# Side chains at the interface of a minibinder and a DUF4189 protein

The target, a DUF4189 domain-containing protein from Hyphomicrobium sp.: MGHAQSLLPAKEAGARYGQALGAIEICIGSKLTAKAEELKSTYSDSNAETFTTEAAKVFQAWAAVKNCNRAKDPNQCKIIMDKSCTAAFAEIGPTGTAYPGLLEPPQNERDPASQSP

The starting minibinder, 94 residues long: MSKKKNKKIEKEVLISLGKLYLLNEGMESGLISFDEALDGIDEVLDSVEKILDSSDVTVEDFIERLEERIEELDSSAAKYFLRFFIFFVEDKYQ

Co-folded model of the target and the binder:
């Protein structure tokens, strides 16, 4: 368990990075973490190209969901987006089961308690 | 005695996976929108429901088998498209 997350093959790491990129487009207020940028920088040469290619493919899948538009049942797009966000946080959020810490939940911009002083 | 029906169901799982893959490729190539792909999924589900009417396999069981096949895919991009389709399907059969 302990090292699989830090030594992912480039293709799998690229997919998780692409998932994080997609999630910040749909999951309002979520952000990439420094750990996600560190993951990207882990791979060099042909592995960096494999990483980037797979990340782009996964991001395209998320972009299609973001552009979802159903006149007959608009709620369907919202449901798919909501479930996609839930799955992303379950997999790559702070306690993610697949690769924790790639995606941060929305910061509370309407609750400035941490910024009050 | 349901072994022949079980082979028929597994064939239909593979056919359904292939149809979903084609919808995914249509979206990736720009030939169809995500909305049009969801309409295609509705047609797949309608066909599956009719086939399962004469079977002891529930729609939920069929979807579970389909999901297993999706998780075996090597392509991450296709896997994510098909997961989005499953989220759509789950809303229909909660």
């Amino acid at each position: 368990m302990g090292h699989a997350q830090s030594l992912l093959p480039a293709k799998e790491a690229g997919a998780r990075y692409g998932q994080a990129l997609g999630a910040i487009e749909i999951c309002i207020g979520s952000k990439l973490t420094a750990k996600a940028e560190e993951l990207k920088s882990t791979y060099s040469d042909s592995n960096a190209e494999t990483f980037t290619t797979e990340a782009a493919k996964v991001f395209q899948a998320w972009a299609a969901v973001k552009n979802c538009n159903r006149a007959k049942d608009p709620n369907q797009c919202k449901i798919i987006m909501d479930k996609s966000c839930t799955a992303a946080f379950a997999e790559i959020g702070p306690t993610g089961t697949a690769y924790p810490g790639l995606l941060e939940p929305p910061q509370n911009e309407r609750d400035p308690a941490s910024q009050s002083p | 005695m349901s072994k022949k029906k079980n082979k028929k169901i597994e064939k239909e799982v593979l056919i359904s996976l292939g149809k979903l893959y084609l919808l995914n490729e249509g979206m990736e190539s720009g030939l169809i929108s995500f909305d049009e792909a969801l309409d295609g999924i509705d047609e797949v589900l309608d066909s599956v429901e009719k086939i399962l009417d004469s079977s002891d396999v529930t729609v939920e069981d069929f979807i579970e088998r389909l999901e297993e096949r999706i998780e075996e895919l090597d392509s991450s991009a296709a896997k994510y498209f098909l997961r989005f389709f499953i989220f759509f399907v789950e809303d229909k059969y909660q």

The target site is mostly helical. V58, A61, W62, V65, I79 and I80 offer nonpolar surface, accompanied by charged residues such as K57, K83 and E91, while a loop carries C68, N69 and R70. Binder helix 4 lies against the helical part, and binder helix 2 reaches the loop.

All structures here are computed models, and every binding outcome is a prediction drawn from them rather than a measurement. Each mutant is built on and compared with the baseline, the best design so far. Substituted residues always belong to the binder, and their contact partners to the target.

## The end of helix 4 and the neighboring nonpolar contacts

The first substitution, D91→N, neutralizes an aspartate resting against target I79. Predicted binding is essentially unchanged, and the starting design remains the baseline. N91 keeps the contact, which apparently does not depend on charge.

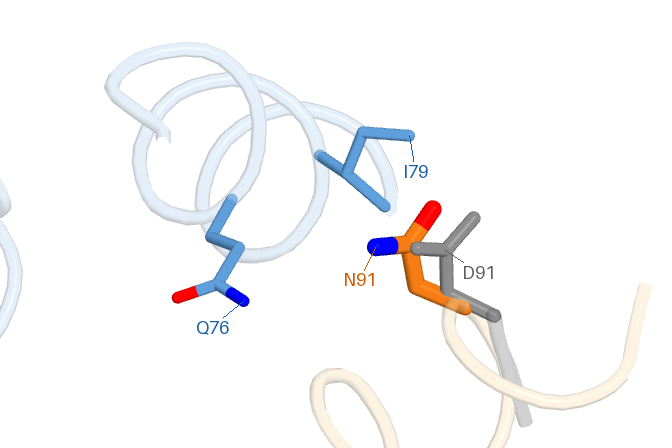
D91→N near target Q76 and I79, with the old side chain in gray, the new one in orange and target residues in blue. Dashes in these pictures mark polar contacts in a single prediction; a bond that most other predictions lack is treated as absent in the text.

F34→Y and F88→Y add hydroxyls to two rings: F34 touches V65, C68 and I80, and F88 touches Q76 and I80. The mutant scores about level with the baseline and is not kept. Both tyrosines retain those partners, suggesting that the hydroxyls fit but add little.

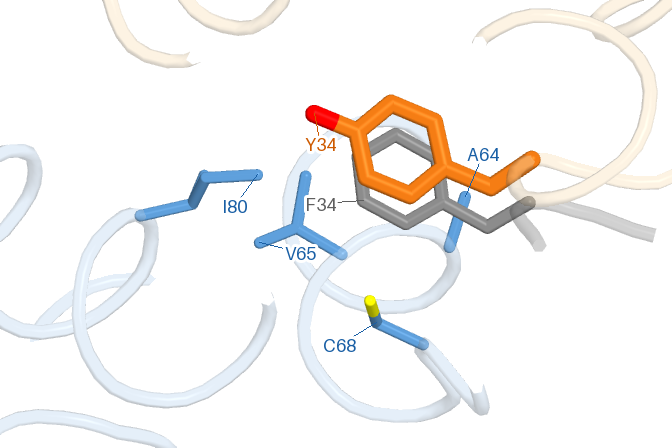
F34→Y beside target A64, V65, C68 and I80.

K92→Y replaces a lysine with no lasting target contact. Predicted binding holds steady, so the baseline stays. The tyrosine finds no regular partner either, which probably explains the indifference.

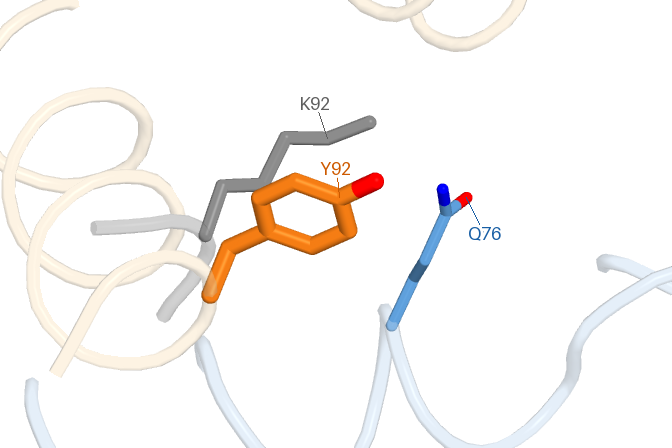
K92→Y with target Q76.

The next mutant combines L38→Q, F88→W, E90→P and K92→E. L38 lies against R70 and I80, F88 meets Q76 and I80, E90 forms a salt bridge with K83, and K92 is free. The set is predicted to diminish binding and is dropped. No reliable bound arrangement emerges. Proline may disrupt helix 4 and glutamine may weaken nonpolar packing, but their effects cannot be separated from the rest.

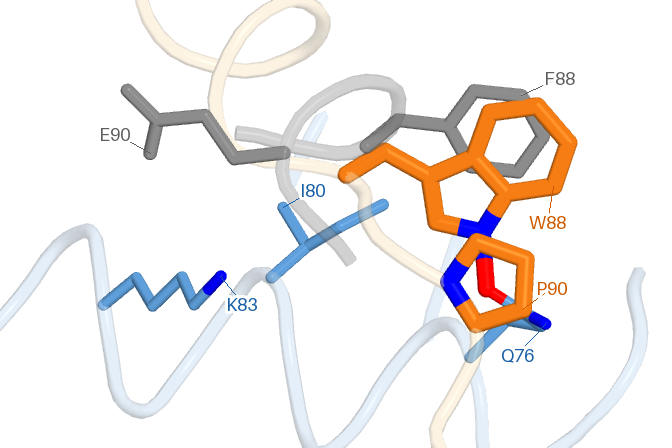
F88→W and E90→P with target Q76, I80 and K83.

## The helical face and the R70 loop

F81→L exchanges a ring touching A61 for a smaller, branched side chain. This is predicted to stabilize the complex, and the mutant becomes the baseline. L81 itself has no persistent contact. Elsewhere, binder D42 gains a hydrogen bond to Q76, Y80 reaches W62 and F88 reaches I79, while F34 leaves I80 and F84 leaves A61 and W62. Removing bulk may let the helices settle differently.

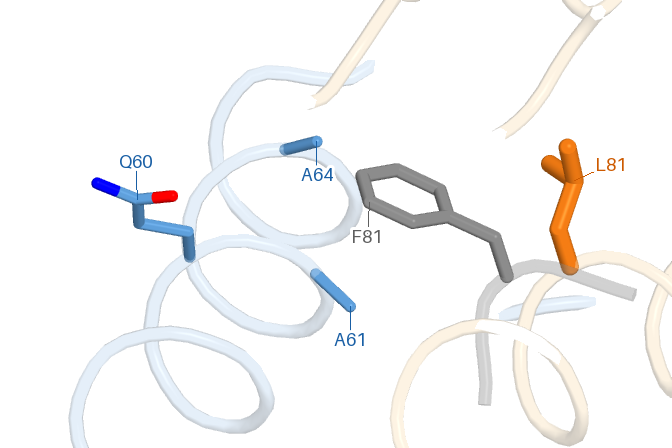
F81→L opposite target Q60, A61 and A64.

D35→N alters a residue that meets R70 through packing, a backbone hydrogen bond and a salt bridge. Predicted binding is weaker, and the baseline keeps D35. The asparagine retains the backbone bond, touches N69 and hydrogen-bonds to the backbone of N67 and N69. These gains seem not to repay the lost charge pair.

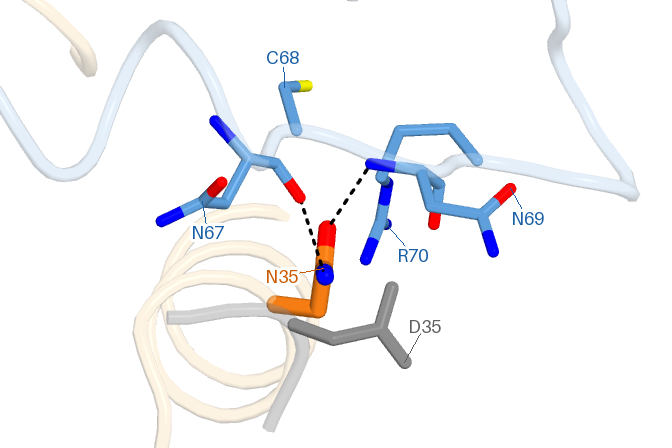
D35→N beside target N67, C68, N69 and R70.

S76→T and E90→M come together. The S76 backbone hydrogen-bonds to E54, and E90 pairs with K83. The mutant scores below the baseline and is set aside. T76 rests on A15, binder A77 takes up the bond to E54, and M90 has no steady partner. The lost salt bridge may matter, as may the loss of Y80's contact with W62 and F88's with I79.

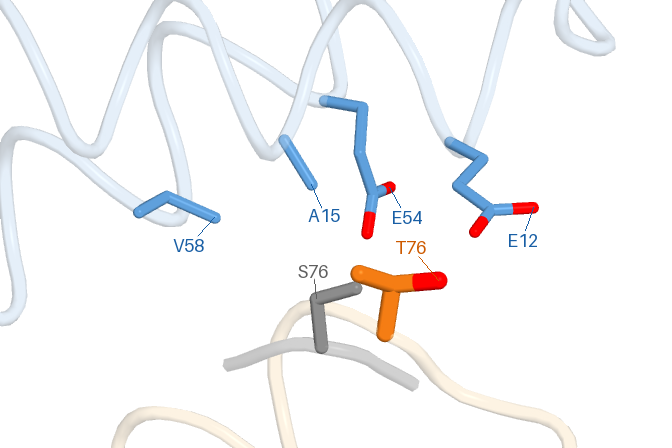
S76→T among target E12, A15, E54 and V58.

F34→Y and F87→W enlarge two rings, the first now against A64, V65 and C68, the second against K83 and S84. Predicted binding is far weaker, and neither is kept. The model cannot place this binder with confidence. Since Y34 is tolerated in the earlier pair, the bulky tryptophan is the likelier cause, though the baseline has since changed.

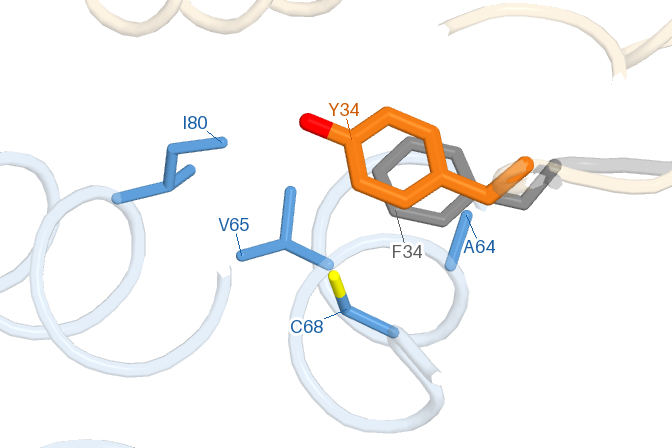
F34→Y with target A64, V65, C68 and I80.

E28→A and E90→L remove two acids, one grazing K57 from helix 1 and one paired with K83. Together they are predicted to destabilize the complex greatly, so both glutamates stay. The binder's position becomes uncertain. Losing negative charge near two target lysines is a plausible reason.

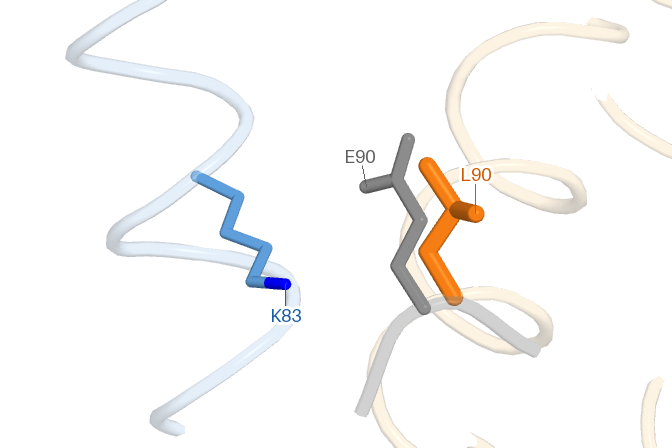
E90→L next to target K83.

## The middle of helix 4 and its surroundings

Y80→T, R83→D, F84→I and F88→Y remodel one face of helix 4. Y80 hydrogen-bonds to Q19 and touches V58 and W62, while R83 pairs with E91. F84 contacts V65 and I80, and F88 contacts Q76, I79 and I80. The mutant scores far below the baseline and is discarded. With no dependable complex to inspect, we can only infer that threonine covers too little surface or that D83 repels E91.

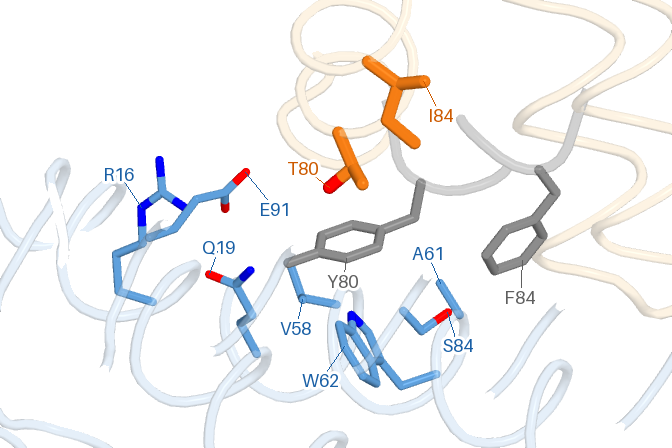
Y80→T and F84→I with target residues including Q19, V58, W62 and S84.

Another combination is D35→N, S76→A, Y80→F and F84→I. Beforehand, D35 pairs with R70, S76 bonds to E54, Y80 meets Q19, V58 and W62, and F84 meets V65 and I80. The set is predicted to boost binding, and all four substitutions enter the baseline.

F80 loses the bond to Q19 and nestles against A61, W62, V65 and S84. I84 keeps only I80, and A76 merely brushes the target. N35 again bonds to the backbone of N67 and N69, now touching C68 too, while binder D42 loses its bond to Q76. Perhaps the smaller I84 makes room for F80 on the nonpolar patch. No single substitution can take the credit, but D35→N is unfavorable alone, so its companions presumably offset or alter its effect.

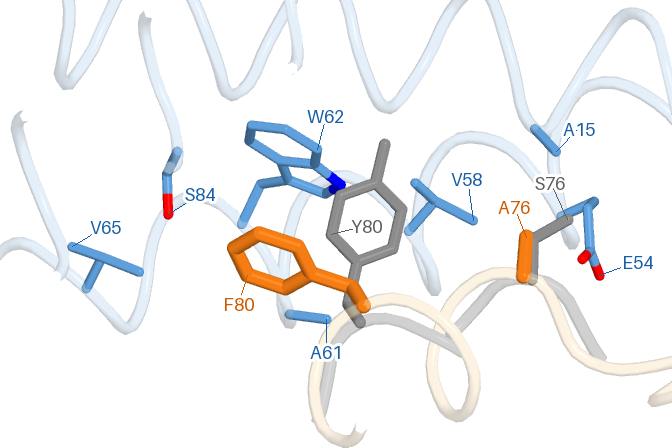
Y80→F and S76→A with target A15, E54, V58, A61, W62, V65 and S84.

## Helices 1 and 2

E28→S shortens a glutamate that now lies against K57. Predicted binding is much weaker, and E28 is retained. Serine still touches K57, and binder E25 gains a salt bridge to it. Binder M27 reaches A61, while binder K79 approaches the like-charged R16. That repulsion may contribute, but the contacts do not readily explain so large a loss.

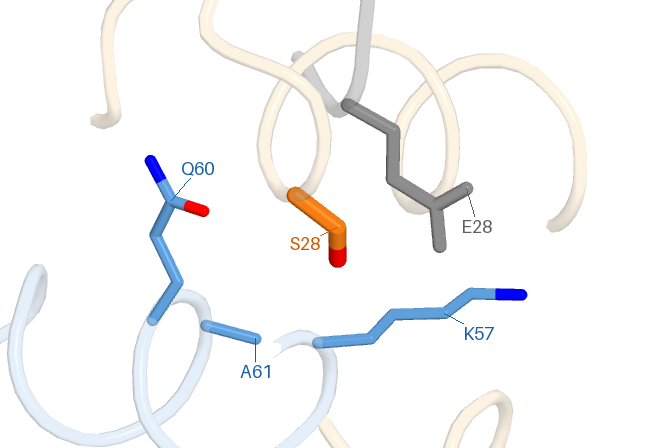
E28→S near target K57, Q60 and A61.

Y21→L, E28→G, L38→E and D74→S are spread across the binder. Y21 has no regular partner, E28 touches K57, L38 touches R70 and I80, and loop residue D74 pairs with K11. The combination is predicted to diminish binding sharply and is not adopted. No trustworthy placement results. Shortening E28 is already costly alone, and a charge beside nonpolar I80 may add to the damage.

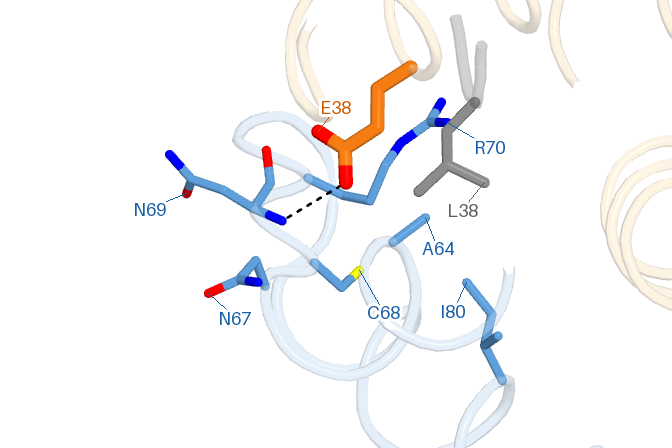
L38→E with target A64, N67, C68, N69, R70 and I80.

L38→P changes only the leucine against R70 and I80. This mutant scores far below the baseline, which stands. The binder shifts: P38 meets N67 and C68, and F34 abandons A64, V65 and C68 for Q60. Proline lacks the backbone NH that a helix uses for hydrogen bonding, so it probably distorts helix 2 while also removing leucine's reach.

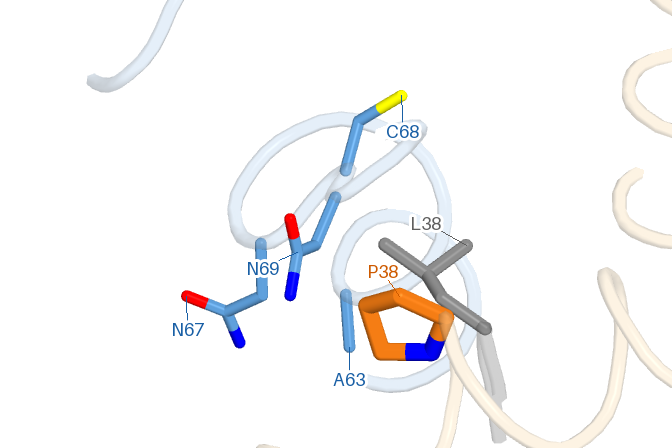
L38→P near target A63, N67, C68 and N69, with the old binder laid onto the new pose.

## Around target Q76 and E91

D42→N neutralizes an aspartate that currently forms a salt bridge with R70. Predicted binding is stronger, and N42 joins the baseline. It hydrogen-bonds to Q76 instead. Binder D39 also pairs with R70, so an amide facing Q76 may be worth more than another acid.

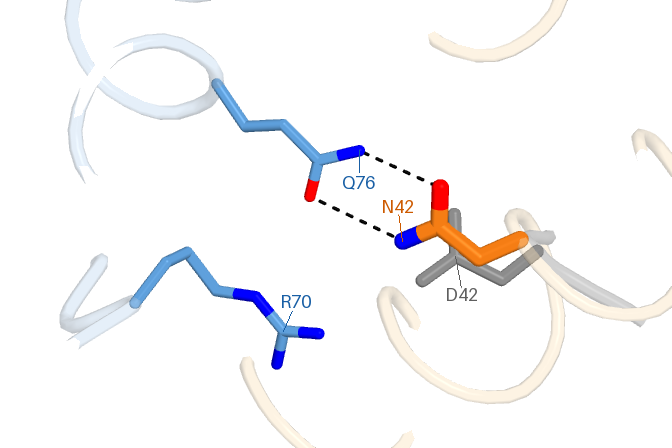
D42→N with target R70 and Q76.

R83→M removes the salt bridge to E91, and F88→L replaces the ring against Q76, I79 and I80. The pair is predicted to stabilize the complex and is carried forward. M83 lightly brushes A87 and E91, L88 keeps Q76 and I80, and binder L38 gains Q76, although E90 loses its bridge to K83. The smaller leucine may allow closer packing around Q76, but neither substitution is tested alone.

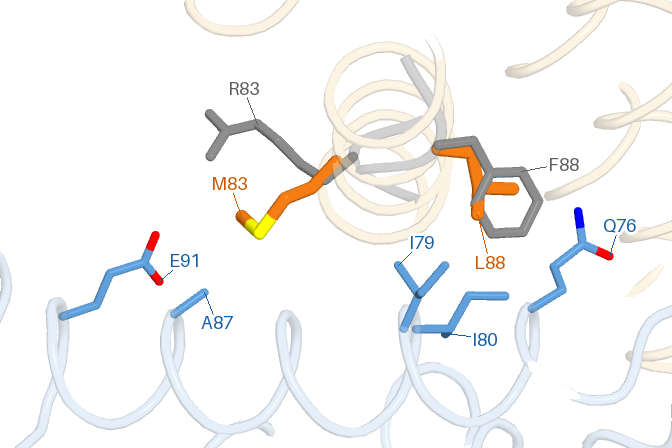
F88→L and R83→M with target Q76, I79, I80, A87 and E91.

## The whole interface

This last mutant is the best design overall: MSKKKNKKIEKEVLISLGKLYLLNEGMESGLISFNEALDGINEVLDSVEKILDSSDVTVEDFIERLEERIEELDSAAAKFLLMIFIFLVEDKYQ

It carries D35→N, D42→N, S76→A, Y80→F, F81→L, R83→M, F84→I and F88→L. Its predicted binding is far stronger than that of the starting design, and its interface is modeled with confidence.

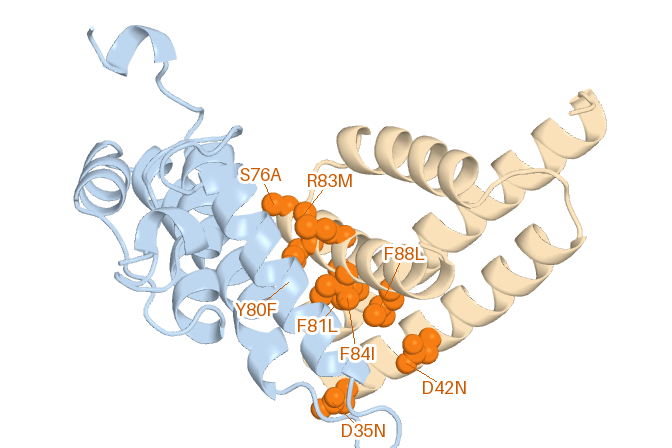
The final complex, with the target in pale blue, the binder in pale orange and side chains that differ from the start as orange spheres.

The predictions favor a nonpolar core of carefully sized side chains. Phenylalanines at binder positions 34, 80 and 87 cover the surfaces around target V65, W62 and S84, while aliphatic L38, I84 and L88 surround target I80. Leucine is preferred to phenylalanine at 81. The choices at 80, 83, 84 and 88 are supported only in combination.

At the polar edge, the favored design has an acid at 39 for target R70, an amide at 42 for Q76, and glutamate at 28. N35 bonds to the target backbone, but is favored only alongside other substitutions. The predictions argue against proline at 38 and against shortening E28. More tentatively, because the evidence comes from combined substitutions, they disfavor polar residues at 38, tryptophan at 87, a small residue at 80 with an acid at 83, and replacing E90.